Shaping a nanobody against a GFA family protein

A binder at this site has to cover exposed hydrophobic side chains while also satisfying the charges and backbone groups scattered among them. Burying a greasy surface is usually favorable, but taking water from a polar group is costly unless a new partner replaces it. The target posing this problem is a GFA family protein from Ciceribacter, and the binder is a nanobody. All structures and outcomes here are a model's predictions, and none comes from an experiment.

Target sequence: MPSNDELPQERRLRGGCMCEAVTYEVADNFLYAINCHCSKCRRTTGSAFKPIAGVAVEDFEVTAGTDNLFRHGDPDGIHDMHCRTCGSLVYSWIAERGTVKVHVPMGTLMDAPSIRPAMHIFVGSKAPWFEITDDLPQYVSFPP

Starting nanobody: EVQLVESGGGLVQAGGSLRLSCVASGIDIEKYEMAWYRQPPGNERDWVATIYRSSISYADSVKGRFTVSRDNAKNTLYLQMNSLEPEDTATYYCWDWANAIWGQGTLVTVSS

Predicted starting complex, target first:
Amino acid sequence: MPSNDELPQERRLRGGCMCEAVTYEVADNFLYAINCHCSKCRRTTGSAFKPIAGVAVEDFEVTAGTDNLFRHGDPDGIHDMHCRTCGSLVYSWIAERGTVKVHVPMGTLMDAPSIRPAMHIFVGSKAPWFEITDDLPQYVSFPP
Amino acid sequence: EVQLVESGGGLVQAGGSLRLSCVASGIDIEKYEMAWYRQPPGNERDWVATIYRSSISYADSVKGRFTVSRDNAKNTLYLQMNSLEPEDTATYYCWDWANAIWGQGTLVTVSS
Repeated sequence: MPSNDELPQERRLRGGCMCEAVTYEVADNFLYAINCHCSKCRRTTGSAFKPIAGVAVEDFEVTAGTDNLFRHGDPDGIHDMHCRTCGSLVYSWIAERGTVKVHVPMGTLMDAPSIRPAMHIFVGSKAPWFEITDDLPQYVSFPP
Repeated sequence: EVQLVESGGGLVQAGGSLRLSCVASGIDIEKYEMAWYRQPPGNERDWVATIYRSSISYADSVKGRFTVSRDNAKNTLYLQMNSLEPEDTATYYCWDWANAIWGQGTLVTVSS
């Protein structure tokens, strides 16, 4: 009877880059999931938007290939970590407002998370060739 | 169904204090990033504070005056507001990042 022990909420998900030289584990305990349409997210992924799952730092761990990570951005602030070999965006480090959390690009997850994106943000920068067809809330920048 | 209900607003003189409550149902607020926002009359909503796990952050305009706390047993988020100024007059909302849900808001009016 695992309900009293709260063990099931600690399900661990695997993830990694395209070539699997860099892998991670993350607890299935995400703070939020969001589709970000900002120009930085589009360009760093080469996609119409970046599906982001936010997680506390203590719930995320690189399990292999730490030395194969390439950092782009502010080392003391917000930066993206790519695999040096295949180029995949593996995770982003979000140090702001006196706290730190990790953004996982949901496409790098190898196991399905329990959370799904709840909104679209920065749709003021949405790719003009892409149409949002779901009914999720859309925000020009952040939620008002 | 997720619902957030704010309460505790009212009329207060400058320098006074209020404590706002946000009672959540259908969600365990301990698991997700929660936030307080406020909407001054005739203006857009502004971020006030964020809490997730043990991490709390505040907008510069409220640091040192406002304190966020949480009672997990009551599934309730609090905003203690001290040293209130007329510029703090706004409708205050709690926000659930995981479900994209706002509460209905509670009005705070600070008289000079």

Residues are numbered sequentially along each chain, without an antibody numbering scheme. Initially, in the binder's CDR1 loop, Y32 rests on target L31, while E33 meets target Y32 and forms a salt bridge with target K101. In CDR2, Y52 lies against target L31 and K101, and R53 pairs with target D59. In CDR3, W95, W97 and A100 gather around target M119. Each trial makes swaps in the template, the best design so far, and is judged against it. Swaps always name binder residues.

Trial 1 makes Y32I and S57P, and the variant ranks far worse. In the template, these positions lean on target L31 and R97, respectively; now the binder cannot be placed reliably. Losing an aromatic ring or constraining the backbone with proline could each be responsible.

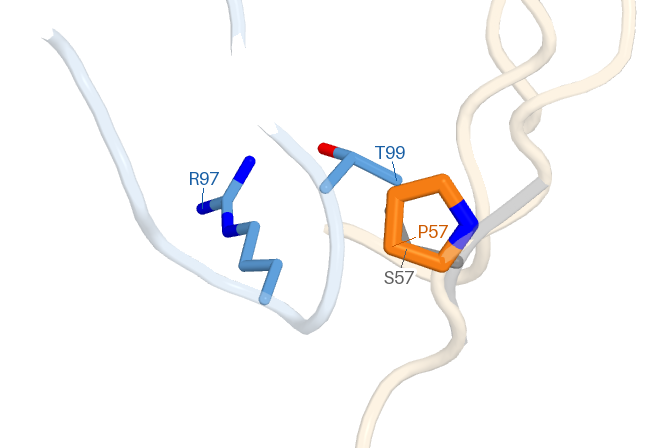
S57P overlaid on the template's pose near target R97 and T99, with the old side chain gray, the new one orange and target residues blue. In every panel, a dashed line is a polar contact in that particular model; the description keeps to bonds found in a majority of the models.

Trial 2 combines W95P with A100L, giving a much poorer predicted binder. W95 had covered target M119 and P143, and A100 had sat against target A118 and M119. No dependable pose remains. Proline cannot replace tryptophan's broad face, and leucine may fit badly where alanine sat.

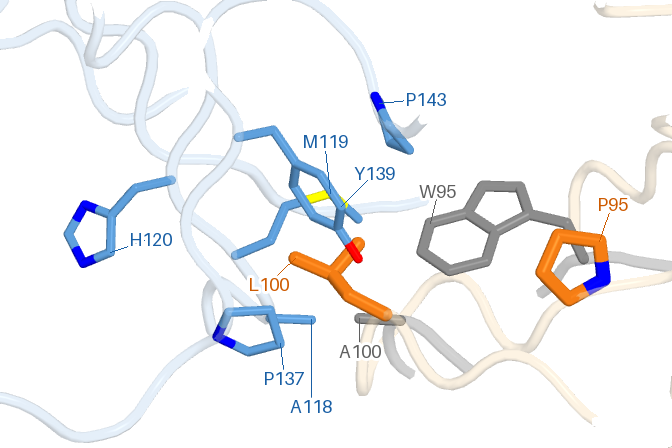
W95P and A100L superimposed on the template's pose, with target A118, M119, Y139 and P143.

With K31L and S57Q, trial 3 underperforms in silico. The lysine had only grazed target N29, F30 and L31, while the serine lay against target R97. The variant's placement is uncertain, so its contacts cannot explain the decline.

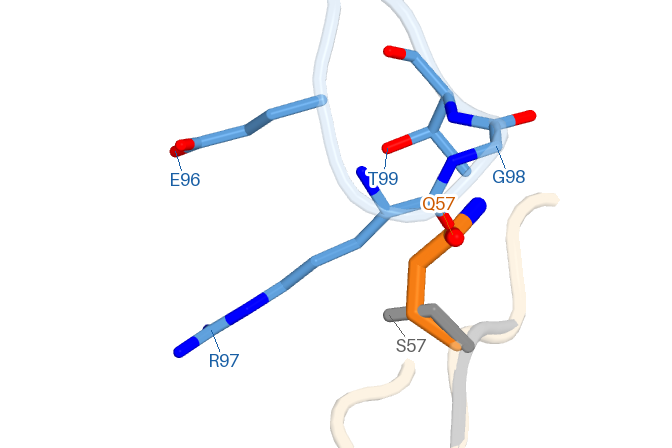
S57Q in the template's pose, beside target E96, R97, G98 and T99.

Trial 4 makes K31R and S57G, and it ranks better. Binder R31 brushes the same stretch as the lysine did, plus target D28. G57 gives up serine's packing against target R97 and only skims that residue and T99. Such light contacts do not account for the gain. Both swaps enter the template.

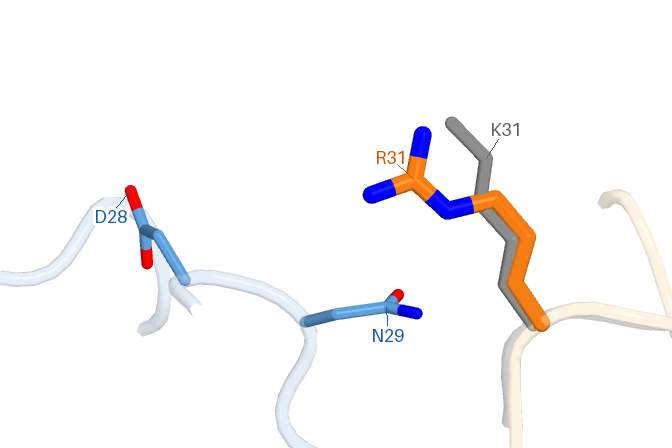
K31R next to target D28 and N29.

In trial 5, N99D and A100T are predicted to destabilize the complex greatly. Binder N99 had been at the fringe of target A118, with A100 against target A118 and M119, and the new binder finds no convincing placement. A charge and a branched polar side chain may both suit this nonpolar patch poorly.

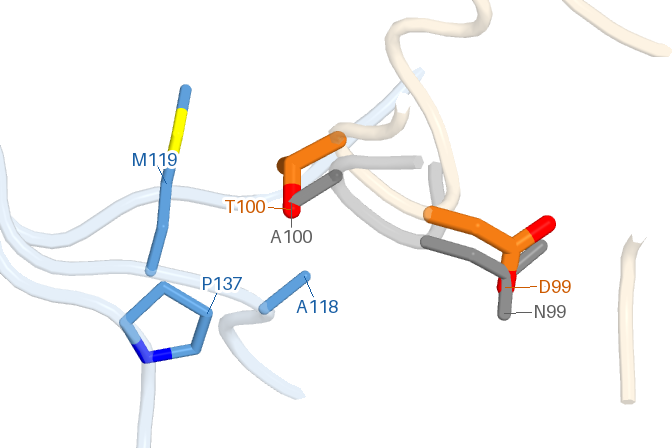
N99D and A100T near target A118, M119 and P137.

Trial 6, Y52Q with Y58N, ranks far worse. The template's Y52 touches target L31, A56, T99 and K101 and hydrogen bonds to the backbone of target V100, whereas Y58 hardly reaches target R97. The loss at 52 looks more serious, but without a trustworthy new pose that is only an inference.

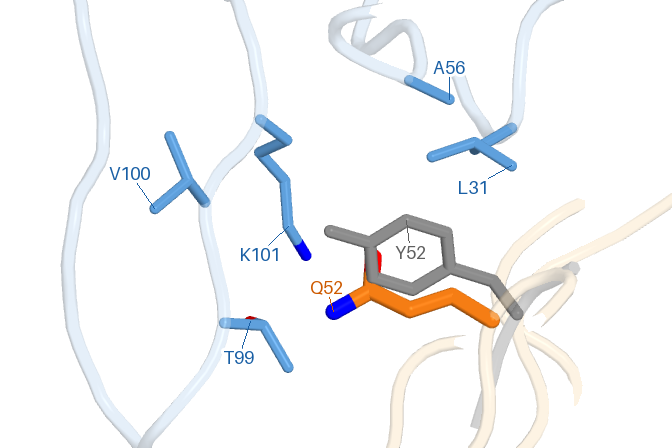
Y52Q overlaid on the template's pose among target L31, A56, T99, V100 and K101.

Y52W and R53G make trial 7 a much poorer predicted binder. Glycine removes the arginine that formed a salt bridge with target D59 and hydrogen bonds with target N29, while tryptophan adds bulk beside target L31 and K101. Either might explain why no clear binding arrangement emerges.

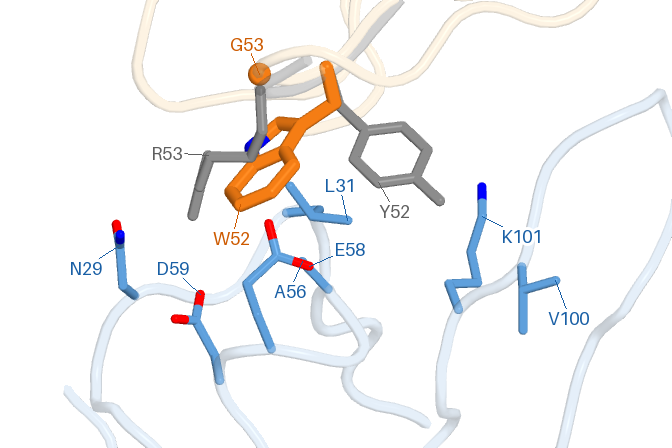
Y52W and R53G in the template's pose, with target N29, L31, D59 and K101.

Trial 8 introduces Y32E and S55L and underperforms badly in silico. Binder Y32 had covered target L31, and S55 had lightly touched target T99. The new pose is unresolved, though a carboxylate is plausibly a poor substitute for a ring against leucine.

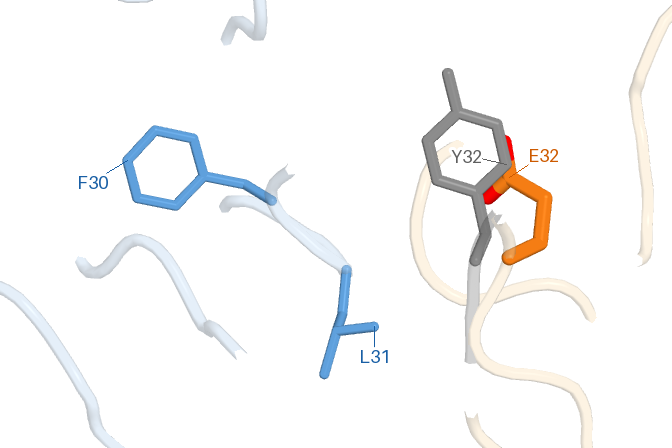
Y32E superimposed on the template's pose beside target F30 and L31.

Trial 9 pairs R53N with I56N, and the design ranks worse. The binder adopts a different pose, in which N53 has no lasting partner and position 56 moves from the edge of target G98 and T99 to that of V140. Short, neutral asparagine probably cannot reproduce arginine's hold on target N29 and D59.

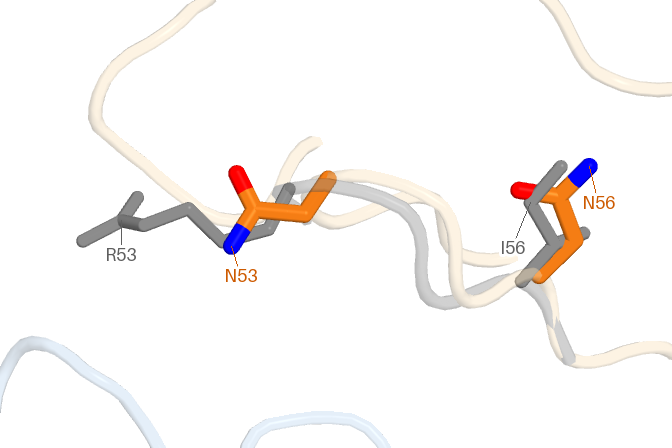
R53N and I56N with the old binder laid onto the new pose, where no target residue is near enough to draw.

In trial 10, E33Q and Y52A are predicted to stabilize the complex greatly. Binder Q33 stays against target Y32, exchanges the salt bridge to target K101 for a hydrogen bond, and gains a backbone-to-backbone hydrogen bond with target L31. Of the tyrosine's contacts, A52 keeps only target L31. Elsewhere, binder R31 now hydrogen bonds to target N29 and the backbone of D28, and binder T50 meets target T99. Removing the tyrosine may let the loops settle differently, though neither swap is tested alone. Both are carried forward.

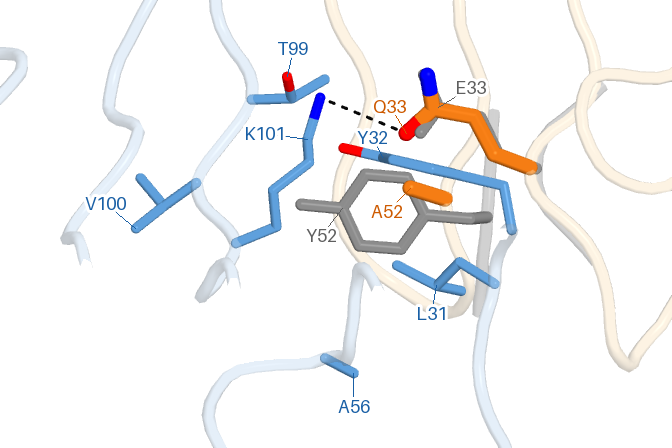
E33Q and Y52A with target L31, Y32, T99 and K101.

Trial 11 makes R31K and Y32F, yielding a poorer predicted binder. Phenylalanine still rests on target L31, but lysine loses arginine's hydrogen bonds to target D28 and N29. This suggests that arginine's longer reach and multiple donors are useful here, although the missing tyrosine hydroxyl could also matter.

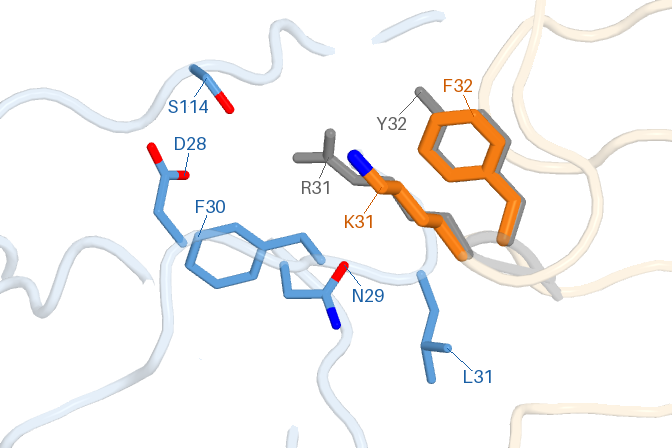
R31K and Y32F near target D28, N29, F30 and L31.

With A52I and G57Q, trial 12 ranks far worse. I52 touches target L31 as alanine did. Q57 makes more contacts than glycine, lying against target R97 and T99 and hydrogen bonding to T99 and the E96 backbone. However, binder Q33 and S55 lose their bonds to the target backbone, and binder T50 leaves target T99. The added bulk may gain local contacts at the expense of the wider fit.

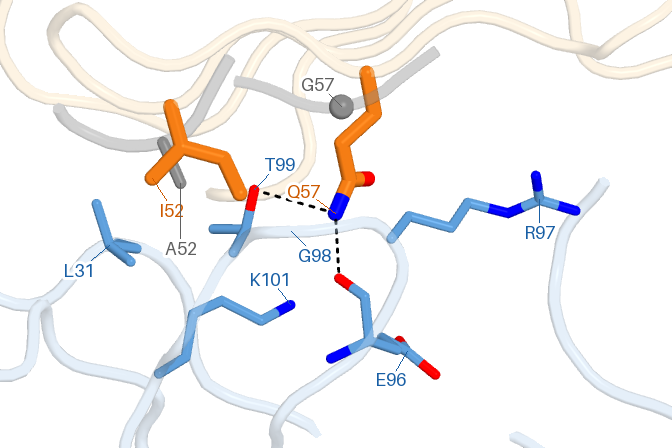
A52I and G57Q with target L31, E96, R97 and T99.

Trial 13 brings in A52F and I56R and outperforms the template in silico. Where alanine reached only target L31, F52 also lies against target T99 and K101, presumably using their nonpolar carbons. R56, like the isoleucine, only skims target G98 and T99. Binder Y37 and T50 lose packing contacts, and S55 loses its bond to the target V100 backbone. The ring seems the likelier source of the gain, but its effect is not isolated. The template takes both swaps.

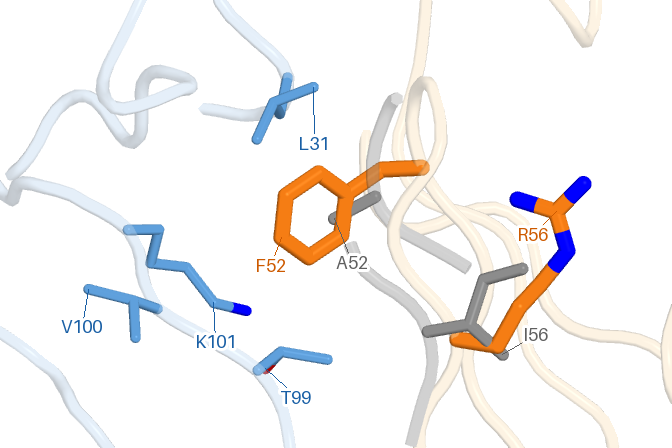
A52F and I56R beside target L31, T99, V100 and K101.

F52L and A100I, in trial 14, give a much poorer predicted binder. L52 keeps the ring's partners and adds target A56, while I100 trades target A118 for P143. The pose shifts, and despite some new contacts, binder Q33 loses its backbone bond to target L31 and its packing against target Y32. Binder R53 also releases the target N29 backbone. The larger residue at 100 may be pushing the binder out of register.

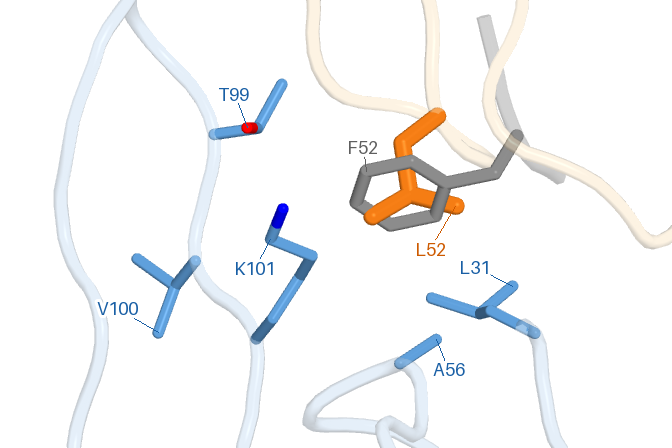
F52L among target L31, A56, T99 and K101.

Trial 15 makes R53D and G57Q, a pair predicted to destabilize the complex severely. No reliable pose is found. Aspartate would put a negative charge where arginine paired with target D59, and glutamine adds bulk where glycine just cleared target R97 and T99. Both may contribute.

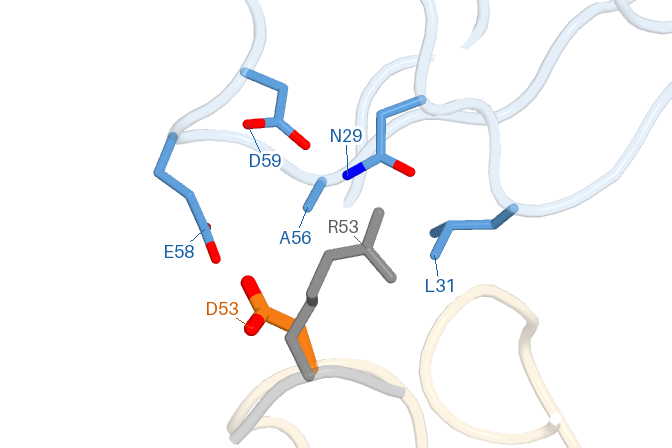
R53D overlaid on the template's pose near target N29, E58 and D59.

Trial 16, E30D with F52M, underperforms by a wide margin in silico. Binder position 30 has no stable target contact before or after, and methionine retains target L31, T99 and K101 as neighbors. Binder Y37 and W97 gain packing, but R53 loses its bond to the target N29 backbone and W95 parts from target F142. A flexible chain may support the interface less well than a ring, though the contacts hardly explain so large a drop.

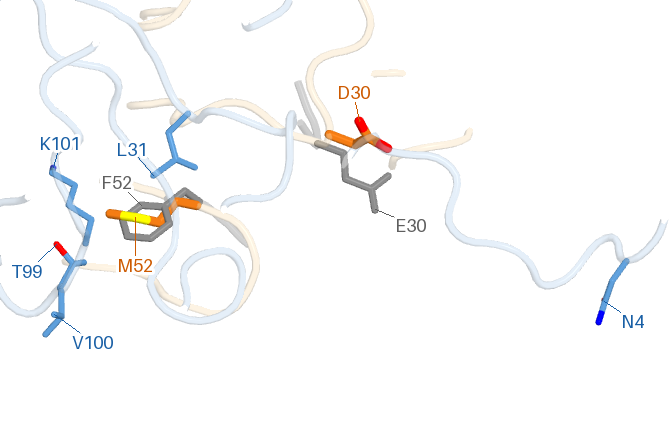
E30D and F52M with target N4, L31, T99 and K101.

In trial 17, E30S and F52T rank far worse. Position 30 still has no steady partner, and T52 holds target L31 but not T99 or K101. Binder S54 gains a hydrogen bond to target E58, while binder Q33 and W102 lose theirs to target K101 and Y139, respectively. Small size alone is an unlikely explanation, since alanine served at 52 in an earlier template.

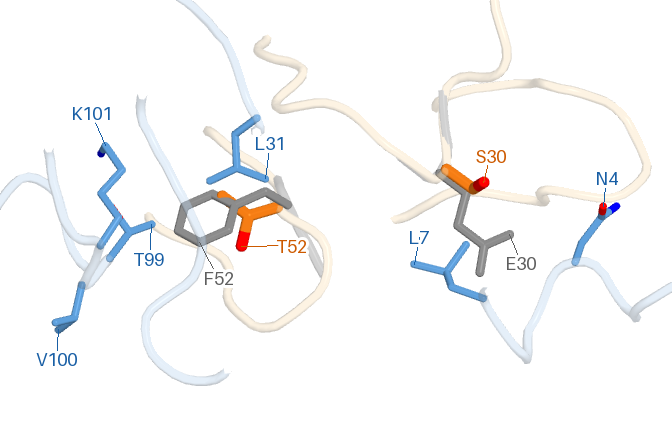
E30S and F52T with target N4, L7, L31, T99 and K101.

Trial 18 makes S55G and A100S, and the result is a much poorer predicted binder. S55 had rested on target T99, and A100 on target A118 and M119; the variant has no well-defined placement. Glycine may loosen CDR2, and serine may bring an unsatisfied hydroxyl to a nonpolar surface.

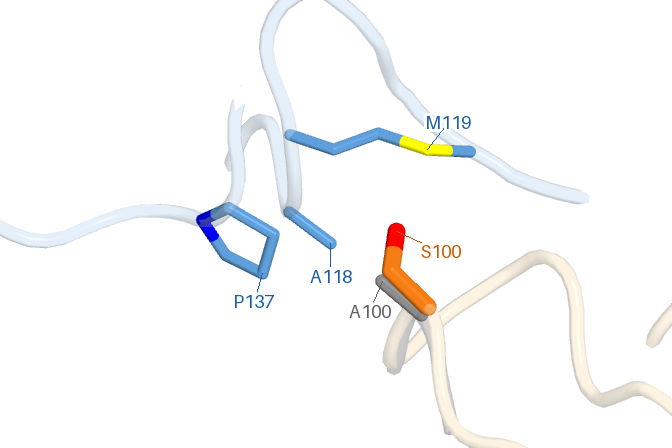
A100S in the template's pose, beside target A118, M119 and P137.

The best design overall is the template from trial 13. It carries K31R, E33Q, Y52F, I56R and S57G, ranks far better than the start, and has a confidently predicted interface.

Final nanobody: EVQLVESGGGLVQAGGSLRLSCVASGIDIERYQMAWYRQPPGNERDWVATIFRSSRGYADSVKGRFTVSRDNAKNTLYLQMNSLEPEDTATYYCWDWANAIWGQGTLVTVSS

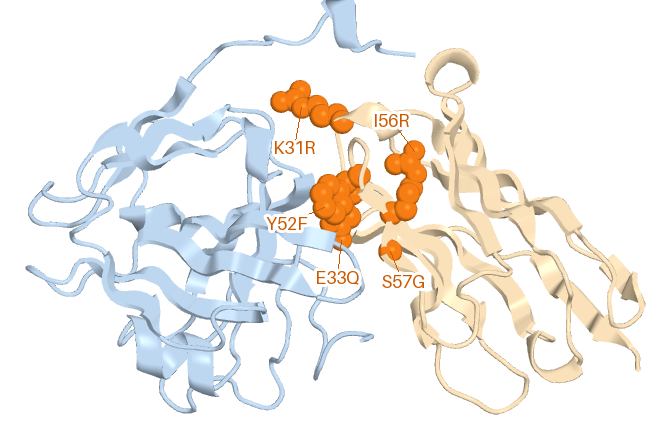
The whole final complex, with the target pale blue, the binder pale orange and side chains that differ from the start as orange spheres.

The predictions favor a binder that combines polar anchors with hydrophobic cover. In CDR1, that means arginine at 31 to hydrogen bond with target N29, tyrosine at 32 over target L31, and glutamine at 33, whose side chain bonds to target K101 while its backbone pairs with target L31. In CDR2, they favor phenylalanine at 52 against target L31, T99 and K101, and arginine at 53 linking target N29 and D59. Serine at 55 and glycine at 57 fit alongside, while R56 has no clear role.

Around target M119, the favored arrangement keeps binder W95, W97 and the small, nonpolar A100, although W97 is never varied. Framework residues Y37, W47 and W102 add contacts with target P143, R97 and Y139, respectively.

Because the swaps come in pairs, advice on any single position is tentative. The predictions disfavor designs that replace binder Y32, R53, W95 or A100, put glutamine or proline at 57, or exchange F52 for leucine, methionine or threonine. They also favor preserving the binder's backbone pairing with target L31 over adding side-chain contacts at its expense.